Interviewer: The target is the YokE-like PH domain-containing protein from Bacteria, and the binder is a nanobody.
Target sequence: MIPRSCKAYYYGGLPFKGTRRKGRLWVEGETLCFNVQEGKGGEKIDLRIPFSKMEKIFLTRDNYYGTDTTLFNLTFQDEDGESFTLRFAPVAIIPRRRIALQKRWFDYLASLISSGGNVSPLSTR
Starting nanobody, the first reference: EVQLQASGGGLVQPGGSLRLSCAASGITQRFDLMSWYRQAPGKQREVVATIVSEYAKDYQDSVEGRFTISRDMAKNTVYLQMNSLKPEDTAVYFCNAVILGRTRQEYWGQGTQVTVSS

Here is the predicted structure of the unmutated complex.
Amino acid sequence: MIPRSCKAYYYGGLPFKGTRRKGRLWVEGETLCFNVQEGKGGEKIDLRIPFSKMEKIFLTRDNYYGTDTTLFNLTFQDEDGESFTLRFAPVAIIPRRRIALQKRWFDYLASLISSGGNVSPLSTR
Amino acid sequence: EVQLQASGGGLVQPGGSLRLSCAASGITQRFDLMSWYRQAPGKQREVVATIVSEYAKDYQDSVEGRFTISRDMAKNTVYLQMNSLKPEDTAVYFCNAVILGRTRQEYWGQGTQVTVSS
Repeated sequence: MIPRSCKAYYYGGLPFKGTRRKGRLWVEGETLCFNVQEGKGGEKIDLRIPFSKMEKIFLTRDNYYGTDTTLFNLTFQDEDGESFTLRFAPVAIIPRRRIALQKRWFDYLASLISSGGNVSPLSTR
Repeated sequence: EVQLQASGGGLVQPGGSLRLSCAASGITQRFDLMSWYRQAPGKQREVVATIVSEYAKDYQDSVEGRFTISRDMAKNTVYLQMNSLKPEDTAVYFCNAVILGRTRQEYWGQGTQVTVSS
């Protein structure tokens, strides 16, 4: 049931400078991972978020560069109790495949956050 | 009144290790970003590593796998563990901390020299 590794855009949620970044999103053990695959200019984001630190996931629709984009938003709590909301969208050439990848990732991550598997759609937002 | 004090530099042979420390004083609130920069002679200052949390870090390509940025929130201190040092790592290293609000408040420490030579 774990989604296969995929390319994804990171649209923000951490105080790193810059525009959206393209990288690879995958699961490793009980950790959600993302890194920039083409880190030029000396900055290469490396995200390793334990499942136990994930608090909430929800979808938003935002306009980026004149294009409506559906993002999944993942809130995690860091080691000090500060919360951050990461924003991602999987990459695929075919829009139908992108939607399917997004649903697979969203459903998987939402299942990890739910406390008993009987989570209503509102409790995963 | 906010002061960042960097230490831990020195002379080391290639392949060696150093640990840099940067302690903040005059402030008790969390920094949003803490970074290490370096500047070699005749070069522009460049970011080496940045930490937002232990789960979210950013490294320059040339140091990934060799350097580790970390922090101790109780001591308001950021560290840079530098392993497998190369002559190309020779530079003055500076710590930097940022508080984000209506404006970006940025603080710099004094440099600490790192020299890698045989």
Structures and binding outcomes alike are computed estimates of interface quality, with no experiment behind them. The first variant carries L33W, D58N and Y59W. What do the old residues touch?

Designer: L33 sits against the target's P15. D58 contacts F16, E43, K44 and I45 and pairs with R21, though it lies near the like-charged E43. Y59 joins K44 backbone to backbone. The variant is computed to be strongly unfavorable, so the reference stays. The model finds no dependable placement for it, and with three swaps at once, none can be singled out.

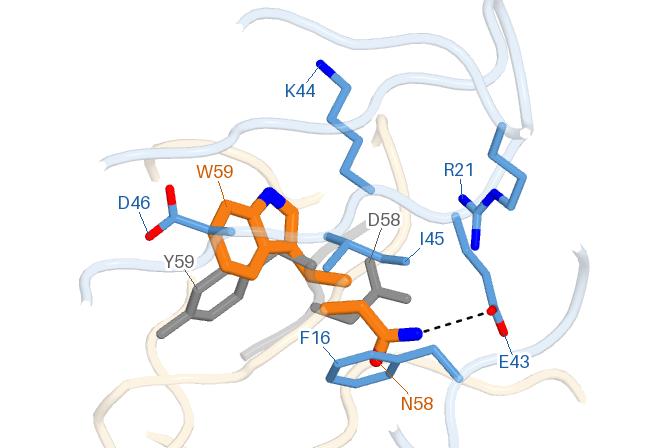
D58N and Y59W near the target's R21, E43 and K44, with old side chains gray, new ones orange and target residues blue. These views use one predicted model apiece and draw its polar contacts as dashes; a bond that most other predictions lack is treated as absent in the text.

Interviewer: Next come L33S, T50R and Y55H on that same reference.

Designer: L33 touches P15 and T50 touches F16. Y55 does more: its backbone pairs with R48's, while its ring lies against P50, K53, F76 and D78. This variant is predicted to impair binding badly, and the reference is kept. No trustworthy pose emerges. Histidine's smaller ring may cover less of that patch, but the other two swaps could share the blame.

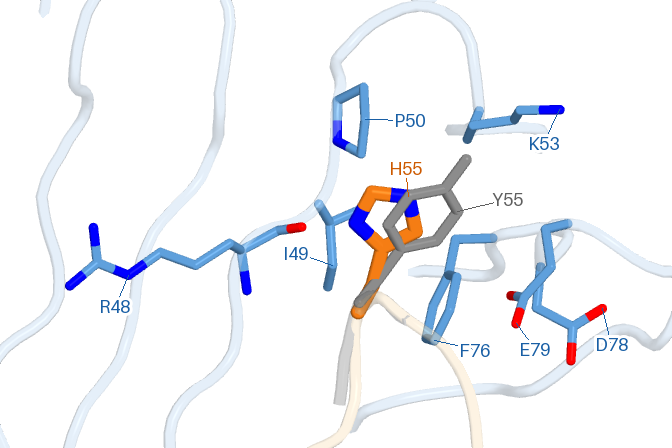
Y55H beside the target's P50, K53, F76 and D78.

Interviewer: Now R30Y with K57I.

Designer: R30 forms salt bridges with the target's D78 and D80 and rests on E82. K57 pairs with D46 through its backbone. Together the swaps are computed to be heavily unfavorable, leaving the reference unchanged. The variant's position can't be trusted. A likely reason is that tyrosine brings no positive charge to an acidic patch.

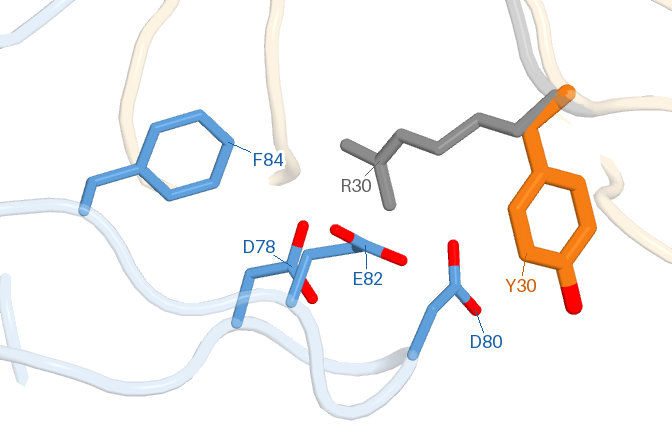
R30Y facing the target's acidic D78, D80 and E82.

Interviewer: Then S53L, E54M and Y55E.

Designer: S53 touches D78. E54 takes a backbone hydrogen bond to E79 and also lies against it, despite the like charge. Y55 covers P50, K53, F76 and D78. The prediction is a large loss of binding, so the reference holds. Again the pose is unreliable. Glutamate at 55 would put a negative charge near D78, which may hurt, though the bundle hides each swap's share.

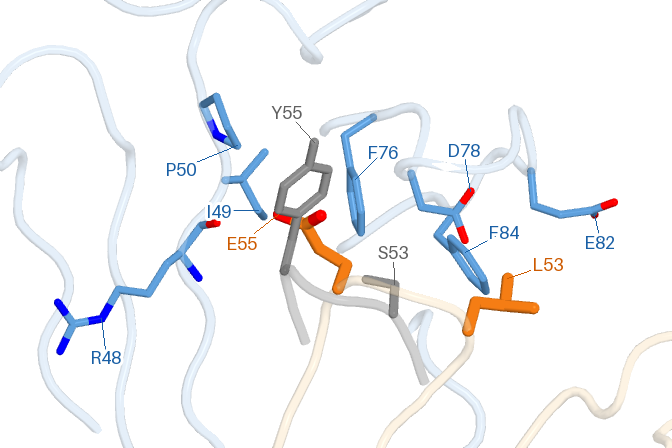
Y55E and S53L near the target's R48, P50, F76 and D78.

Interviewer: What about L33I, V52Y and Y55L?

Designer: L33 meets P15, V52 nestles among P15, F16 and F84, and Y55 has the contacts already described. Binding is predicted to be greatly impaired, and the reference survives. There is no clear placement to read. Tyrosine may be too large for V52's spot, and leucine gives up Y55's aromatic ring; either could matter.

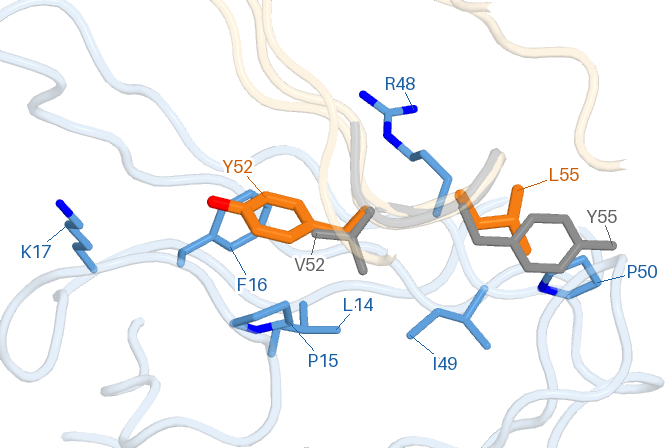
Y55L and V52Y near the target's P15, F16, R48 and P50.

Interviewer: A pair next: T50I and R104K.

Designer: T50 touches the target's F16, while R104 lies near K17, a like charge. The pair is computed to be strongly unfavorable, so neither swap is carried forward. R104K keeps the positive charge, so T50I is the more suspect, perhaps because isoleucine is bulkier and lacks the hydroxyl. Without a credible pose, that remains a guess.

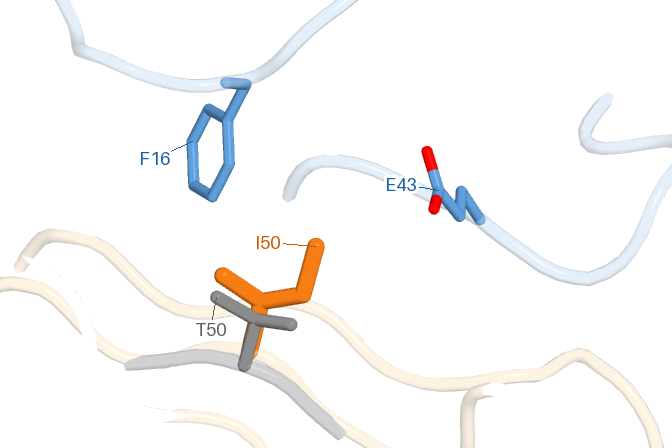
T50I close to the target's F16 and E43.

Interviewer: And S53G, Y55R and R104I?

Designer: S53 contacts D78, Y55 spans P50, K53, F76 and D78, and R104 sits near K17. This one, too, is predicted to impair binding severely; the reference stands. The model commits to no arrangement. Arginine at 55 would bring a positive charge close to K53 and lose the aromatic ring, a plausible cost but not an isolated one.

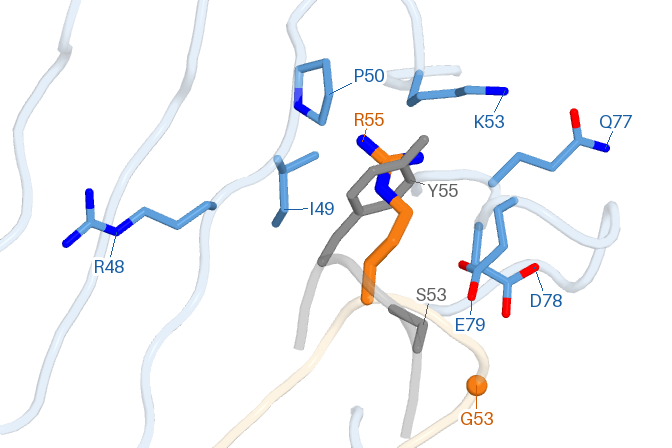
Y55R and S53G near the target's K53, D78 and E79.

Interviewer: The next variant has L33P, V52I and Y59I.

Designer: L33 touches P15, V52 reaches P15, F16 and F84, and Y59 pairs with K44 through the backbone. The outcome is computed to be very unfavorable, and the reference remains. The pose is too uncertain to interpret. Proline is rigid and may disturb the loop at 33, but that is only one candidate.

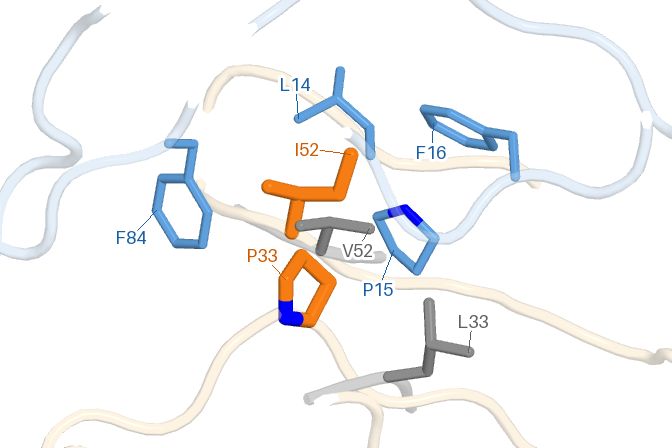
V52I and L33P near the target's P15, F16 and F84.

Interviewer: Now D32N and D58E.

Designer: D32 only grazes P15. D58 pairs with R21, contacts F16, E43, K44 and I45, and hydrogen-bonds to the backbone of K44 and I45. The variant is predicted to improve binding greatly and becomes the new reference. E58 keeps the R21 salt bridge and the contacts with F16, E43 and I45, but loses those hydrogen bonds and K44. N32 still grazes P15. The listed contacts don't explain the gain, nor do they divide the credit.

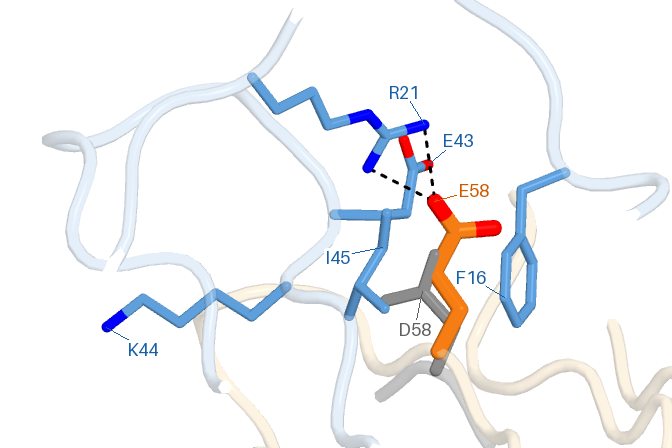
D58E near the target's R21, E43, K44 and I45.

Interviewer: On that new reference, Y55A, E58G and L100F.

Designer: Y55 now also touches E79, besides its usual neighbors. E58 pairs with R21, and L100 brushes P15. This variant is computed to be unfavorable, so the reference is unchanged. A55 keeps the backbone pairing with R48 but meets only I49 with its side chain. G58 has just faint contacts, while F100 rests on P15 and T50 gains hydrogen bonds to E43. Losing the tyrosine's broad contact is a likely cost.

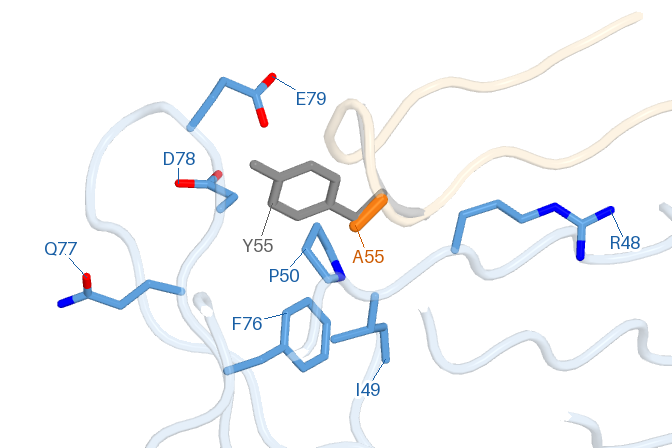
Y55A beside the target's R48, I49, P50 and F76.

Interviewer: L33Y with Q105R?

Designer: L33 lies on P15, and Q105 has no lasting target contact. The pair is predicted to impair binding, and the reference stays. Y33 still covers P15, and R105 touches nothing steadily, so the contacts offer no clear reason.

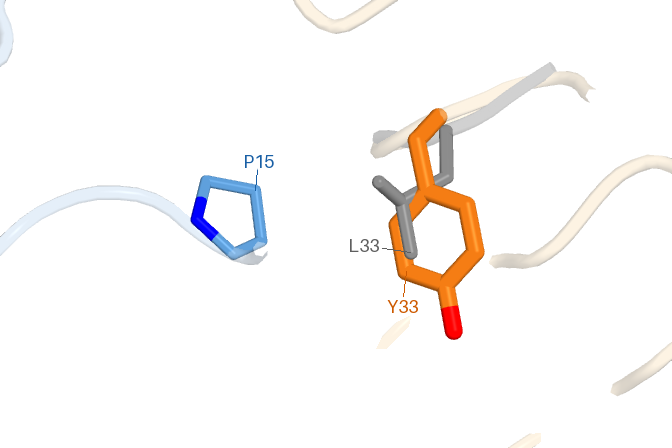
L33Y against the target's P15.

Interviewer: How about L33K, V52I and L100W?

Designer: L33 covers P15, V52 sits with P15, F16 and F84, and L100 just reaches P15. The result is computed to be strongly unfavorable; the reference is retained. I52 preserves all three contacts and W100 gains P15, but K33 only grazes that proline. A charged lysine probably suits P15 less than leucine does, though the trio can't prove it.

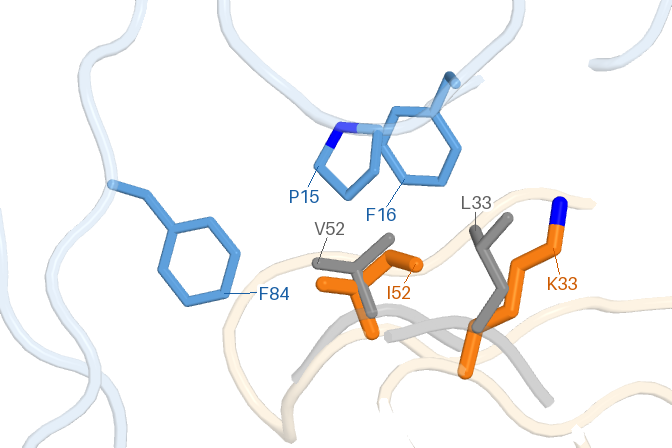
V52I and L33K near the target's P15, F16 and F84.

Interviewer: Then L33Y and Q105R return, joined by E58A.

Designer: L33 and Q105 are as before, while E58 pairs with R21, touches F16, E43 and I45, and lies near E43's like charge. This variant is predicted to improve binding and becomes the reference. A58 keeps F16 and E43 and gives up the salt bridge; T50 gains hydrogen bonds to E43. The same pair without E58A fell short, so E58A makes the difference in this setting. Relief from the repulsion with E43 is a reasonable inference.

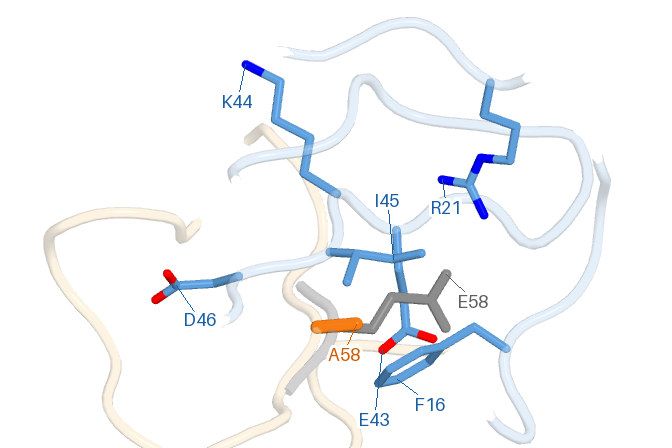
E58A near the target's F16, R21 and E43.

Interviewer: From there, R30M and T50V.

Designer: R30 bridges to D78 and D80, and T50 now hydrogen-bonds to E43. The pair is computed to be highly unfavorable, so the reference stands. M30 has no steady contact, and the binder's R71 loses its salt bridge with D78. V50 rests on F16 without the hydrogen bonds. An uncharged methionine can't pair with the acids, a probable cause alongside the change at 50.

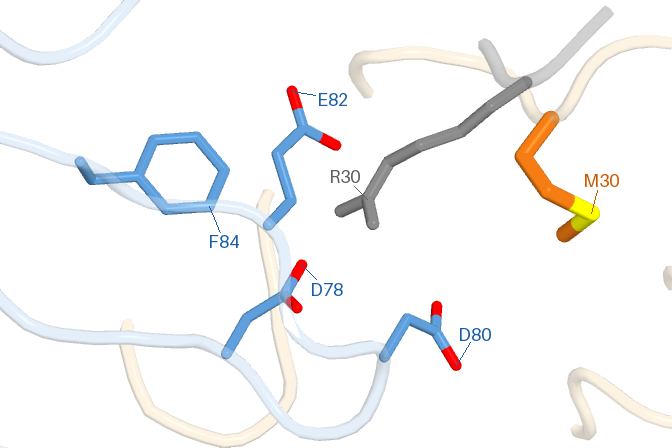
R30M facing the target's D78, D80 and E82.

Interviewer: R30F, Y33W and E54D?

Designer: R30 holds D78 and D80, Y33 covers P15, and E54 contacts E79 and takes a backbone hydrogen bond to it. Binding is predicted to suffer greatly, and the reference is kept. F30 merely skims D80. W33 still covers P15; D54 stays near E79 but loses the hydrogen bond. The missing charge at 30 is again a likely contributor.

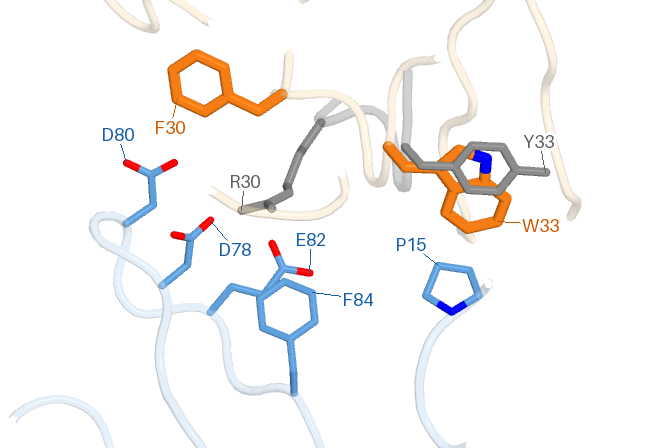
R30F and Y33W near the target's P15, D78 and D80.

Interviewer: Now R30Q, S53Y and A56E.

Designer: R30 pairs with D78 and D80, S53 touches D78, and A56 touches F16. The variant is computed to be markedly unfavorable, leaving the reference in place. Its pose is not dependable. Glutamine is polar but uncharged, so it can't replace arginine's salt bridges; the larger side chains at 53 and 56 may also crowd the interface.

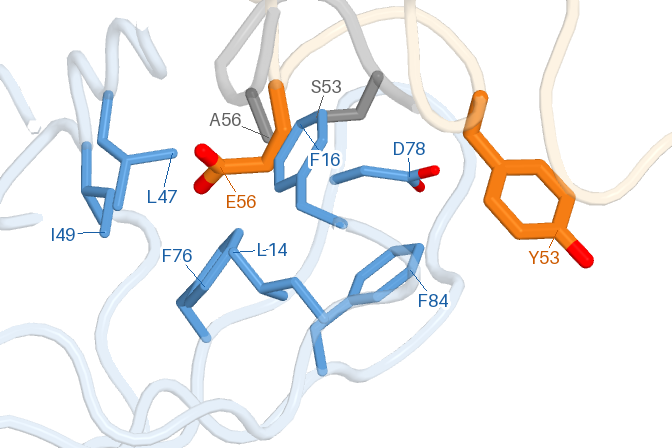
A56E and S53Y near the target's F16, D78 and F84.

Interviewer: What of Q29E, L100R and R105K?

Designer: Q29 and R105 have no steady target contact, and L100 only brushes P15. Predicted binding is essentially unchanged, so the reference stays. The new residues behave like the old ones, which fits positions at the interface's edge.

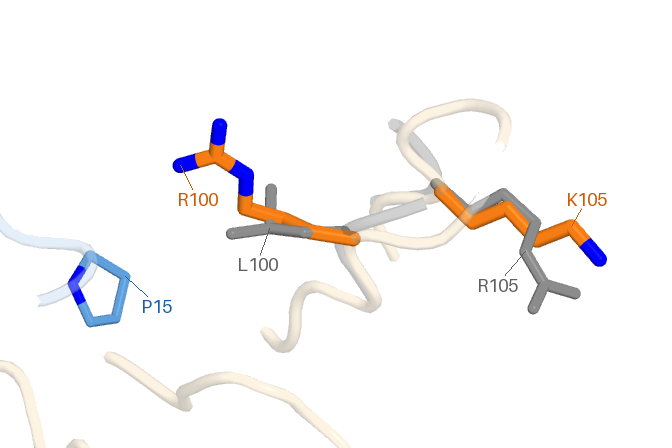
L100R and R105K near the target's P15.

Interviewer: And N32K with K57L?

Designer: N32 grazes P15, and K57 pairs with D46 through its backbone. The pair is predicted to impair binding, and the reference is not replaced. K32 gains contact with P15 and F84, and L57 keeps the backbone pairing, so the contacts don't account for the loss.

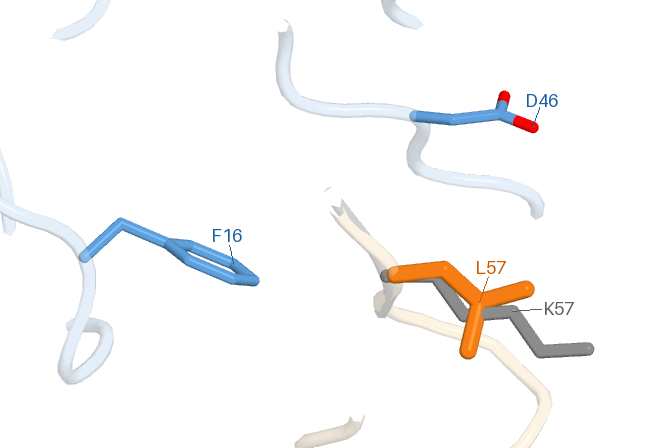
K57L beside the target's F16 and D46.

Interviewer: Which design ends up as the overall best?

Designer: The one carrying D32N, L33Y, D58A and Q105R, computed to be far more favorable than the start.
Final nanobody: EVQLQASGGGLVQPGGSLRLSCAASGITQRFNYMSWYRQAPGKQREVVATIVSEYAKAYQDSVEGRFTISRDMAKNTVYLQMNSLKPEDTAVYFCNAVILGRTRREYWGQGTQVTVSS

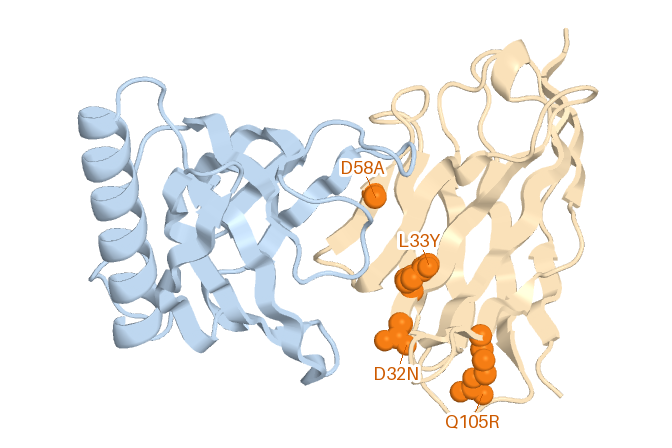
The whole final complex, with the target pale blue, the binder pale orange and the side chains changed from the start shown as orange spheres.

Interviewer: So what does this target want from a binder?

Designer: The predictions favor a positive charge at 30, facing the target's D78 and D80: tyrosine, methionine, phenylalanine and glutamine all appear in losing variants. R71 serves the same acidic patch. At 55 they favor tyrosine, whose ring covers P50, K53, F76 and D78; all five replacements lose, though always in company.

Near P15, F16 and F84, they favor keeping the compact V52. T50 is best left alone too, as it can hydrogen-bond to E43. At 33, tyrosine succeeds only alongside A58, so its own merit is unsettled.

At 58, small, uncharged alanine is favored beside E43, but glycine and asparagine lose in mixed variants, so small size or neutrality alone is no guarantee. Acids do suit K44, which D61 and E64 pair with in the final model. Avoid stripping the charge from 30 or the ring from 55, and be wary of bulk at 52, 53 and 56, where the evidence is bundled.